The starting design is a 78-residue helical minibinder that lays its first two helices against a response regulator transcription factor from Erysipelothrix.

Target sequence: MITTLIIDSDSKYLETLSKGLEANNYKVLTASSAMEGIEQFAMKNSLLVISEYDLDDTNGIKLLASVKRMVPTARTVLMTASLTDAIEIEALAEDIDVVWEKNKSINVLLAYMERMFDSYFDKSTQLSLFSISENMLMDVDNQVITKDGVDIPMTPIELGIIGHFLANRGDVVSRRQIIDNIWNEPYSEELERKVDVHIRNIRKKLNLSSIYTVRGKGYRWSENPHRV

Starting binder sequence: SEERKEIVKELRKAIAQILLDASAEDQFEILKKLEGGIEKLTDEEMRELIAILRKYAESGLGPEAIREAVEEIKRRLQ

Predicted structure:
């Protein structure tokens, strides 16, 4: 359910930690460098980013600080085998949510993650409300999308459709799935045409390039413009 | 080739040192350009960019150096 990106140059540790998190109902993405990590973050909807401090191309605090600047609602965990006062002070200064020592049980990490997401199920649609490739953030409470630093008023139907795409980015979403998620009505060809009209209007209103038509199947939100 | 793979690795490392200190807006733009952008560069073009970015990193990454390095990345990944 919750997608977690973990970043560590130690591939054996990545595999072990991934299995532990997956066994506890987390979807896991992995990266072996800060560059790979930030690229994965841009392409996927990760609610939590966990990074080792010692990365080959930079330190993990810089990476996590960058994640927070891009998406302020993302949760961040620094993990390290060698925690020092200096590292901990730097992590606090960069507003990193948790510092976890790798020599501790994975159960300690899981306890931190559970606490961070106690209210997740109450607000799960809000946590799926960003697109890095479109430089946009949804604010459901204020019915606004901020895109390229500009607030654009949105209707609840428009937010519902975009939220559904962002929750399913990379997947083909049928018109039926959009109808079932947004309208509490039986399927009809009229509702299918309404979906198409809404998607056209959304593309235009937000100047989006991320929504692709998949002939005979529906639509797909892709963060990579070279993917169709 | 193995030589090209190593050059790409070094270029990505050099970009990361600049990218993670850049503004969120510049990060978004650079990440978009990186998809397919490195494939368009010759080995020599990559080596030239690596040298430029390392020079900025060695001089210390004050705000002006970061902005200049970001602009070099954007220009060369066109």
């Amino acid at each position: 359910m919750i997608t977690t990106l973990i970043i560590d140059s130690d591939s054996k540790y990545l595999e072990t930690l991934s299995k532990g998190l997956e066994a506890n109902n987390y979807k896991v993405l992995t990266a072996s460098s800060a560059m790979e990590g930030i690229e994965q973050f841009a392409m996927k909807n990760s609610l939590l980013v966990i990074s080792e401090y010692d990365l080959d191309d930079t330190n993990g605090i810089k990476l996590l600080a960058s994640v927070k600047r891009m998406v302020p609602t993302a949760r961040t965990v620094l993990m390290t085998a060698s925690l020092t006062d200096a590292i901990e002070i730097e992590a606090l200064a960069e507003d990193i949510d948790v510092v976890w020592e790798k020599n501790k049980s994975i159960n300690v990490l899981l306890a931190y993650m559970e606490r961070m997401f106690d209210s997740y199920f109450d607000k799960s649609t809000q946590l799926s409300l960003f697109s890095i490739s479109e430089n946009m953030l949804m604010d459901v409470d204020n019915q606004v999308i901020t895109k390229d630093g500009v607030d654009i008023p949105m209707t609840p139907i428009e937010l519902g459709i975009i939220g559904h795409f962002l929750a399913n980015r990379g997947d083909v979403v049928s018109r039926r799935q959009i109808i079932d998620n947004i309208w509490n009505e039986p399927y009809s060809e009229e509702l299918e045409r309404k979906v198409d009209v809404h998607i056209r209007n959304i593309r235009k209103k937000l100047n989006l390039s991320s929504i692709y038509t998949v002939r005979g199947k529906g639509y797909r939100w892709s963060e990579n413009p070279h993917r169709v | 080739s193995e030589e090209r793979k190593e050059i790409v690795k070094e270029l990505r490392k050099a970009i990361a040192q600049i990218l993670l200190d850049a503004s969120a807006e510049d990060q978004f733009e650079i990440l978009k350009k990186l998809e397919g952008g490195i494939e368009k560069l010759t080995d020599e073009e990559m080596r030239e960019l690596i040298a430029i970015l390392r020079k900025y990193a060695e001089s210390g990454l004050g705000p002006e150096a970061i902005r200049e390095a970001v602009e070099e990345i954007k220009r060369r990944l066109q």

On the binder's first helix, L20 nestles among target I38, T58, L63 and S66, while R12 and D21 form salt bridges with target E39 and K62. On the second, Q27 hydrogen-bonds to target S66, F28 meets target M70, I132 and N135, and L31 rests on target I38 and E39. All structures and binding outcomes here are computed predictions, not measurements.

## Design 1: position 16

For this binder, A to E at position 16 is predicted to hinder binding. The alanine, on the first helix, fits against target M35 and D57. Glutamate reaches target A34 but brings its negative charge close to D57, so repulsion is a likely cause.

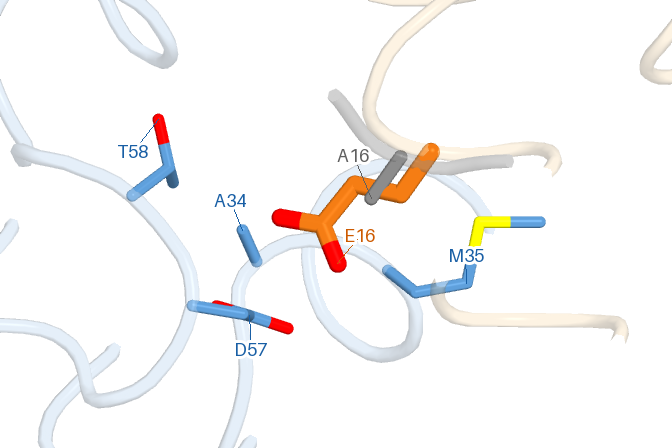
A to E at position 16, with the old side chain gray, the new one orange, and target A34, M35, D57 and T58 blue. These views use one predicted model apiece and draw its polar contacts as dashes; the discussion ignores those that don't recur across predictions.

## Design 2: position 20

According to the prediction, the variant with L to R at position 20 binds far worse than the running best, still the starting design. It has no reliable placement on the target, plausibly because the leucine's largely nonpolar pocket cannot accommodate a charge.

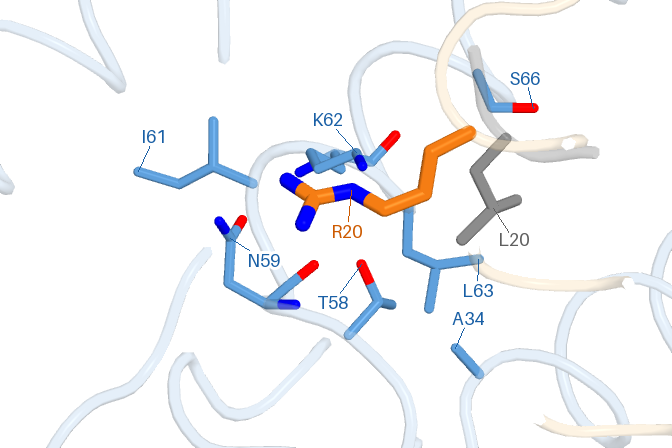
L to R at position 20, overlaid on the earlier pose near target T58, K62, L63 and S66.

## Design 3: position 20

With the running best as the baseline, L to F at position 20 raises predicted affinity. Phenylalanine keeps the leucine's partners and adds target A34 and K62, suggesting that the larger nonpolar ring fills the pocket more completely. F20 is carried forward.

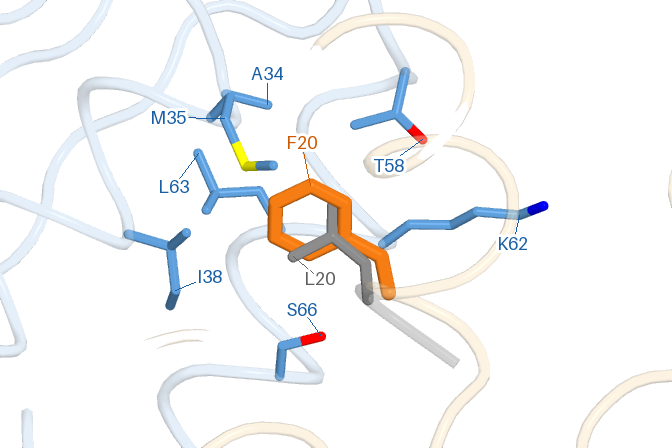
L to F at position 20, among target A34, I38, T58, K62, L63 and S66.

## Design 4: position 20

F to H at position 20 is expected to hinder binding greatly, and the binder's position becomes uncertain. Histidine is also a flat ring, but smaller and more polar, so ring shape alone seems insufficient for this pocket.

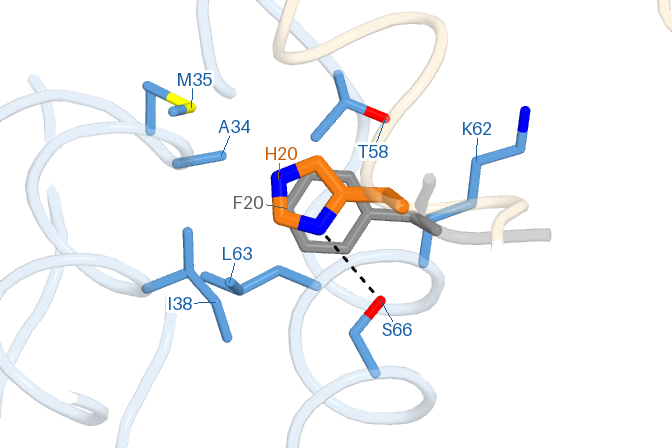
F to H at position 20, with target I38, T58, K62 and L63.

## Design 5: position 25

The variant with E to L at position 25 is predicted to bind better than the running best. The glutamate, on the second helix, has no lasting partner, whereas leucine reaches target L137. This nonpolar pairing probably helps, though neighbors shift too: binder F28 trades target M70 for M136, and the F20 backbone loses its hydrogen bond to target R69. L25 stays.

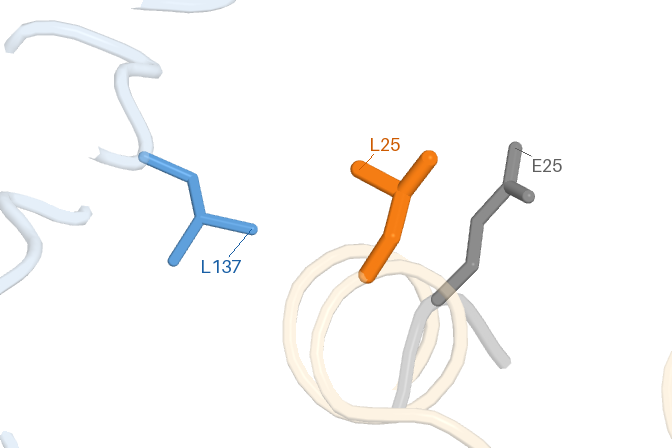
E to L at position 25, beside target L137.

## Design 6: positions 20, 25 and 31

Against the running best, F to Y at position 20, L to I at position 25 and L to Y at position 31 together sharply lower predicted affinity. No dependable pose emerges. Burying a hydroxyl in the F20 pocket could be costly, but the other replacements may also disturb the leucines' contacts with target L137, I38 and E39.

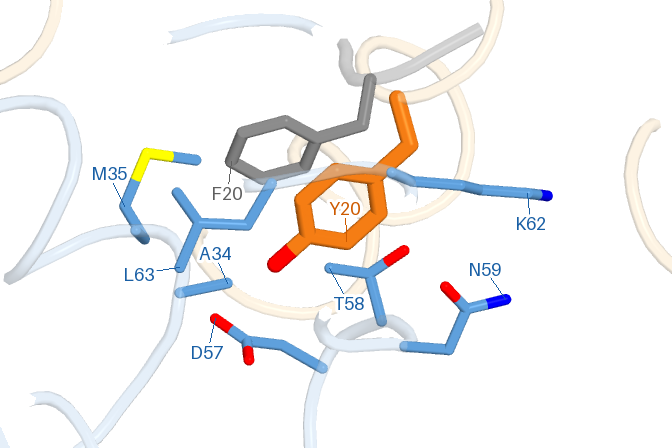
F to Y at position 20, overlaid on the earlier pose near target A34, T58, K62 and L63.

## Design 7: position 20

For this binder, F to I at position 20 is predicted to hinder binding severely. Isoleucine still touches target I38, K62, L63 and S66 but gives up A34 and T58, and binder F28 loses target N135 and M136. Being nonpolar is apparently not enough when the side chain is short and branches near the backbone.

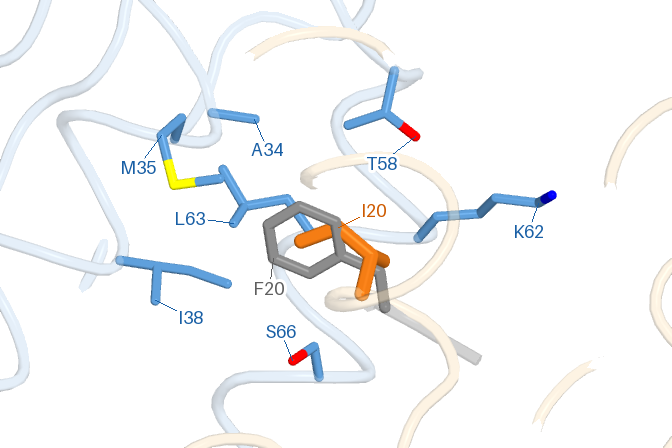
F to I at position 20, among target A34, I38, T58, L63 and S66.

## Design 8: positions 16 and 20

According to the prediction, the variant with A to I at position 16 and F to L at position 20 binds worse than the running best. I16 picks up target A34, while L20 lacks the ring's contacts with A34 and I38. Extra bulk at position 16 does not appear to compensate for a less well filled pocket.

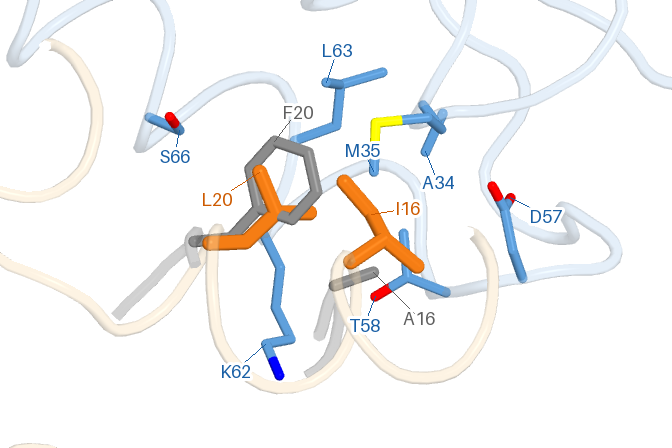
F to L at position 20 and A to I at position 16, with target A34, M35, D57 and L63.

## Design 9: positions 13 and 22

Relative to the running best, K to H at position 13 and A to E at position 22 greatly lower computed affinity. Histidine keeps the lysine's contact with target D57, though it is mostly uncharged. In the loop, A22 only grazes target R69, while E22 lies near the like-charged target E94. Binder D21 also loses its salt bridge, so poorer charge matching may be responsible.

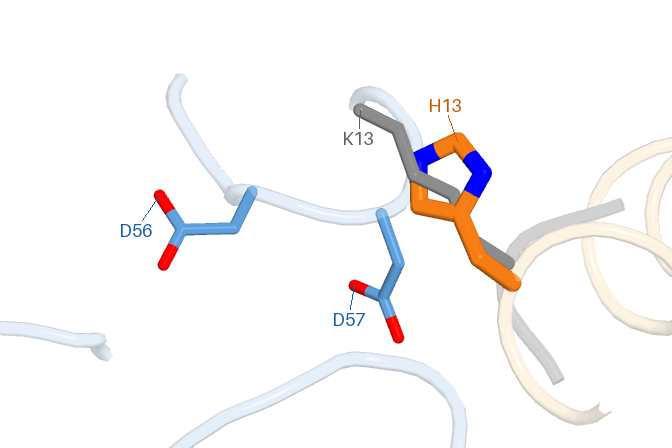
K to H at position 13, beside target D56 and D57.

## Design 10: positions 19 and 32

Together, L to F at position 19 and K to R at position 32 are predicted to help binding. On the first helix, F19 extends the leucine's contact with target M35 to I38. On the second, R32 keeps the lysine's hydrogen bond to target N135 and adds I132. Either gain in coverage could matter, and both replacements are carried forward.

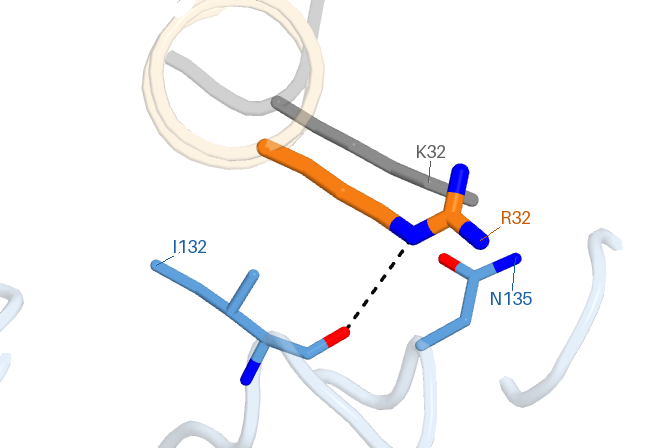
K to R at position 32, beside target I132 and N135.

## Design 11: positions 27 and 32

The variant with Q to F at position 27 and R to K at position 32 is expected to bind far worse than the running best. F27 touches target I38, S66 and M70 but cannot make the glutamine's hydrogen bond to S66, and K32 lets go of target I132 and N135. The added nonpolar contact apparently fails to repay those losses.

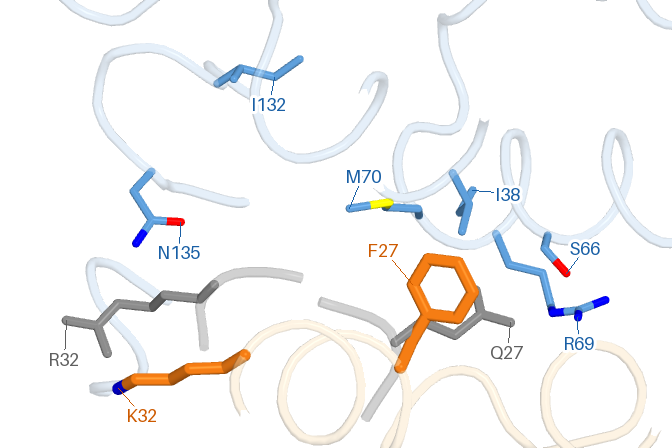
Q to F at position 27 and R to K at position 32, with target S66, M70, I132 and N135.

## Design 12: positions 12, 13 and 31

With the running best as the baseline, R to K at position 12, K to F at position 13 and L to Q at position 31 lower predicted affinity steeply. K12 retains the salt bridge to target E39 but not the arginine's packing, while F13 adds target D56 to D57. Polar Q31 leaves target I38, E39 and M70 for A42. Lost packing is a plausible cause, though no replacement can be singled out.

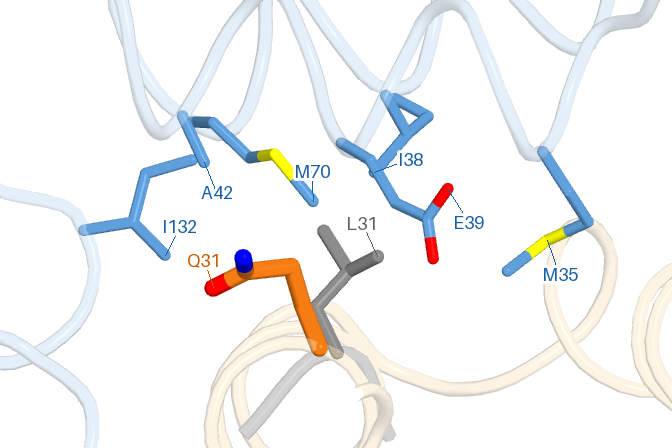
L to Q at position 31, among target I38, E39, A42 and M70.

## Design 13: positions 20 and 31

For this binder, F to D at position 20 with L to R at position 31 is predicted to hinder binding greatly, leaving no trustworthy pose. Both original side chains lie against target I38, and putting charges on that nonpolar surface is probably expensive.

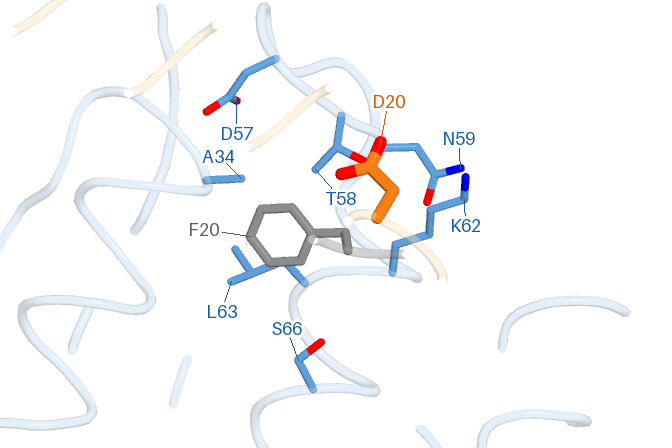
F to D at position 20, overlaid on the earlier pose near target D57, T58, K62 and L63.

## Design 14: positions 16 and 31

According to the prediction, the variant with A to H at position 16 and L to F at position 31 binds far worse than the running best. Larger side chains might crowd target M35 and I38, but the placement is too uncertain for contacts to explain the result.

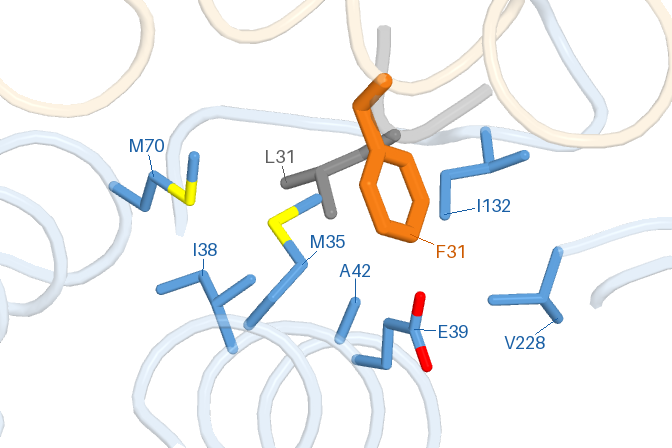
L to F at position 31, with target I38, E39, M70 and I132.

## Design 15: positions 19, 25 and 34

F to Y at position 19, L to F at position 25 and L to F at position 34 keep predicted affinity about level with the running best. Y19 and F25 retain the same partners, and F34 adds target M35 to E39, while binder R12 loses its packing against both. Gains and losses may cancel, and none of these replacements is kept.

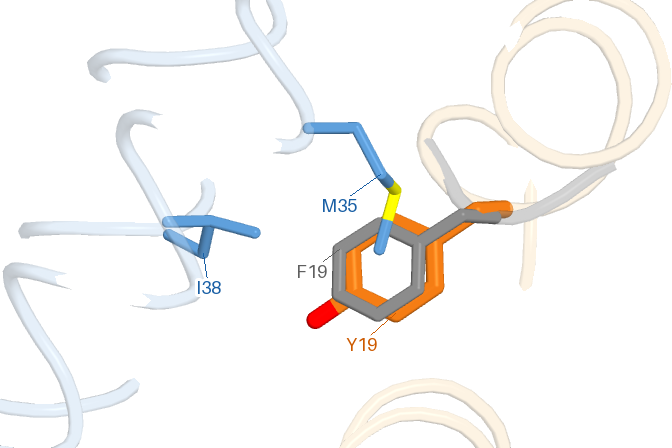
F to Y at position 19, beside target M35 and I38.

## Design 16: position 27

Q to A at position 27 is expected to hinder binding severely, and the binder finds no convincing pose. Alanine cannot supply the glutamine's hydrogen bond to target S66, which suggests that this bond helps locate the second helix.

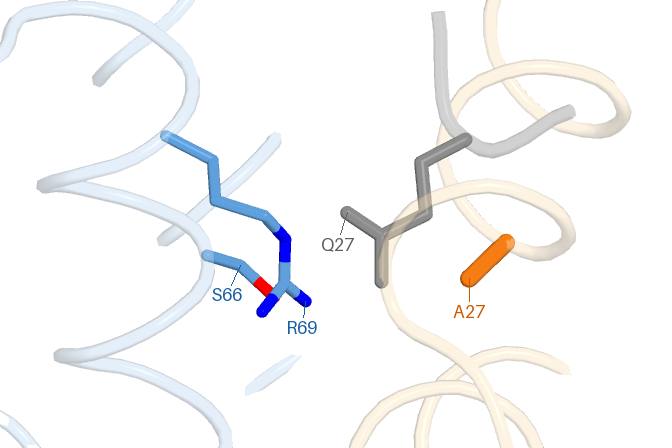
Q to A at position 27, overlaid on the earlier pose near target S66 and R69.

## Design 17: position 35

The variant with E to D at position 35 is predicted to bind about as well as the running best. This loop glutamate only brushes target M43, I132 and V228, so the shorter aspartate, with no lasting contact, seems to give up little. E35 remains.

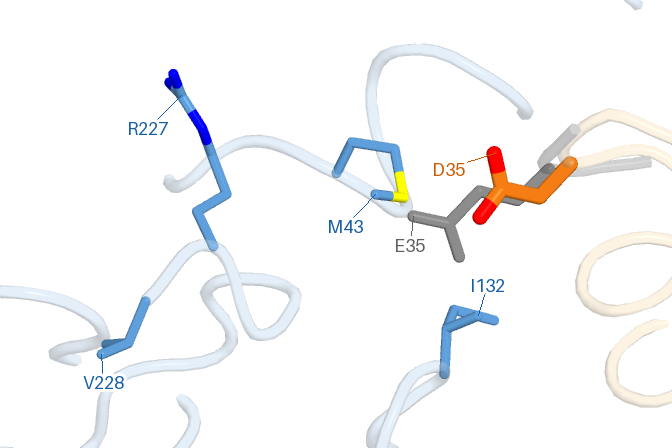
E to D at position 35, with target M43, I132, R227 and V228.

## Design 18: positions 12, 28 and 65

Against the running best, R to Y at position 12, F to I at position 28 and A to E at position 65 raise predicted affinity. Y12 lies on target M35 and E39, replacing the salt bridge with a hydrogen bond. I28 keeps target F130, I132, N135 and L137 but loses S131 and M136. Position 65, on the fourth helix, has no stable target contact before or after. Binder L31 gains target I132, but other contacts disappear, so the interface does not clearly explain the improvement. All three replacements are kept.

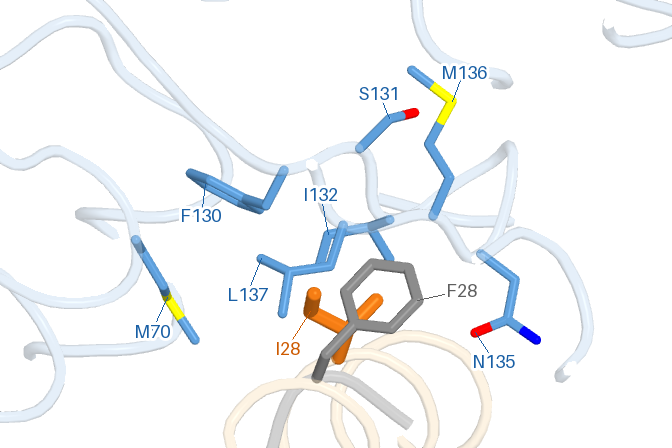
F to I at position 28, among target F130, I132, N135 and L137.

## What this target wants

Design 18 is the overall best, predicted to bind far better than the start. It carries Y12, F19, F20, L25, I28, R32 and E65.

Final binder sequence: SEERKEIVKELYKAIAQIFFDASALDQIEILRKLEGGIEKLTDEEMRELIAILRKYAESGLGPEEIREAVEEIKRRLQ

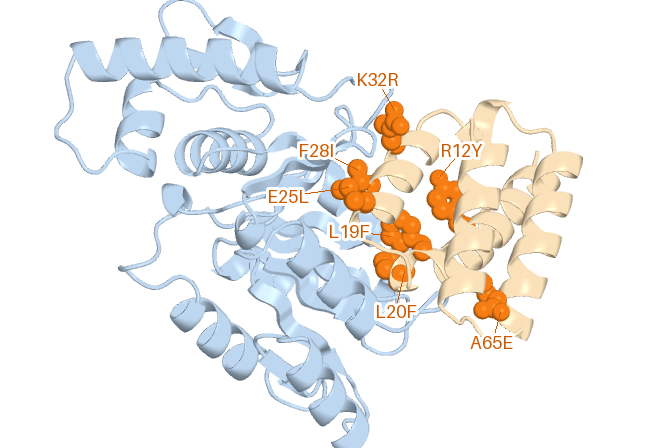
The final complex, with the target pale blue, the binder pale orange and side chains that differ from the start as orange spheres.

The predictions most clearly favor phenylalanine at binder position 20, in the pocket around target A34, I38, T58 and L63. Leucine does less well there, and isoleucine, histidine and arginine far less well. They also favor glutamine at position 27 to hydrogen-bond with target S66, and a nonpolar side chain at position 25 to reach target L137.

Less certainly, because the evidence comes mostly from combined replacements, they favor a small alanine at position 16, leucine at 31, aromatic rings at 12 and 19 over target M35, and a nonpolar residue at 28 with arginine at 32 beside target I132 and N135. Position 35 accepts either acidic side chain.

The predictions argue against polar or charged groups at positions 20 and probably 31, against giving up the hydrogen bond to target S66, and against placing an acidic side chain next to target D57 or, more tentatively, E94.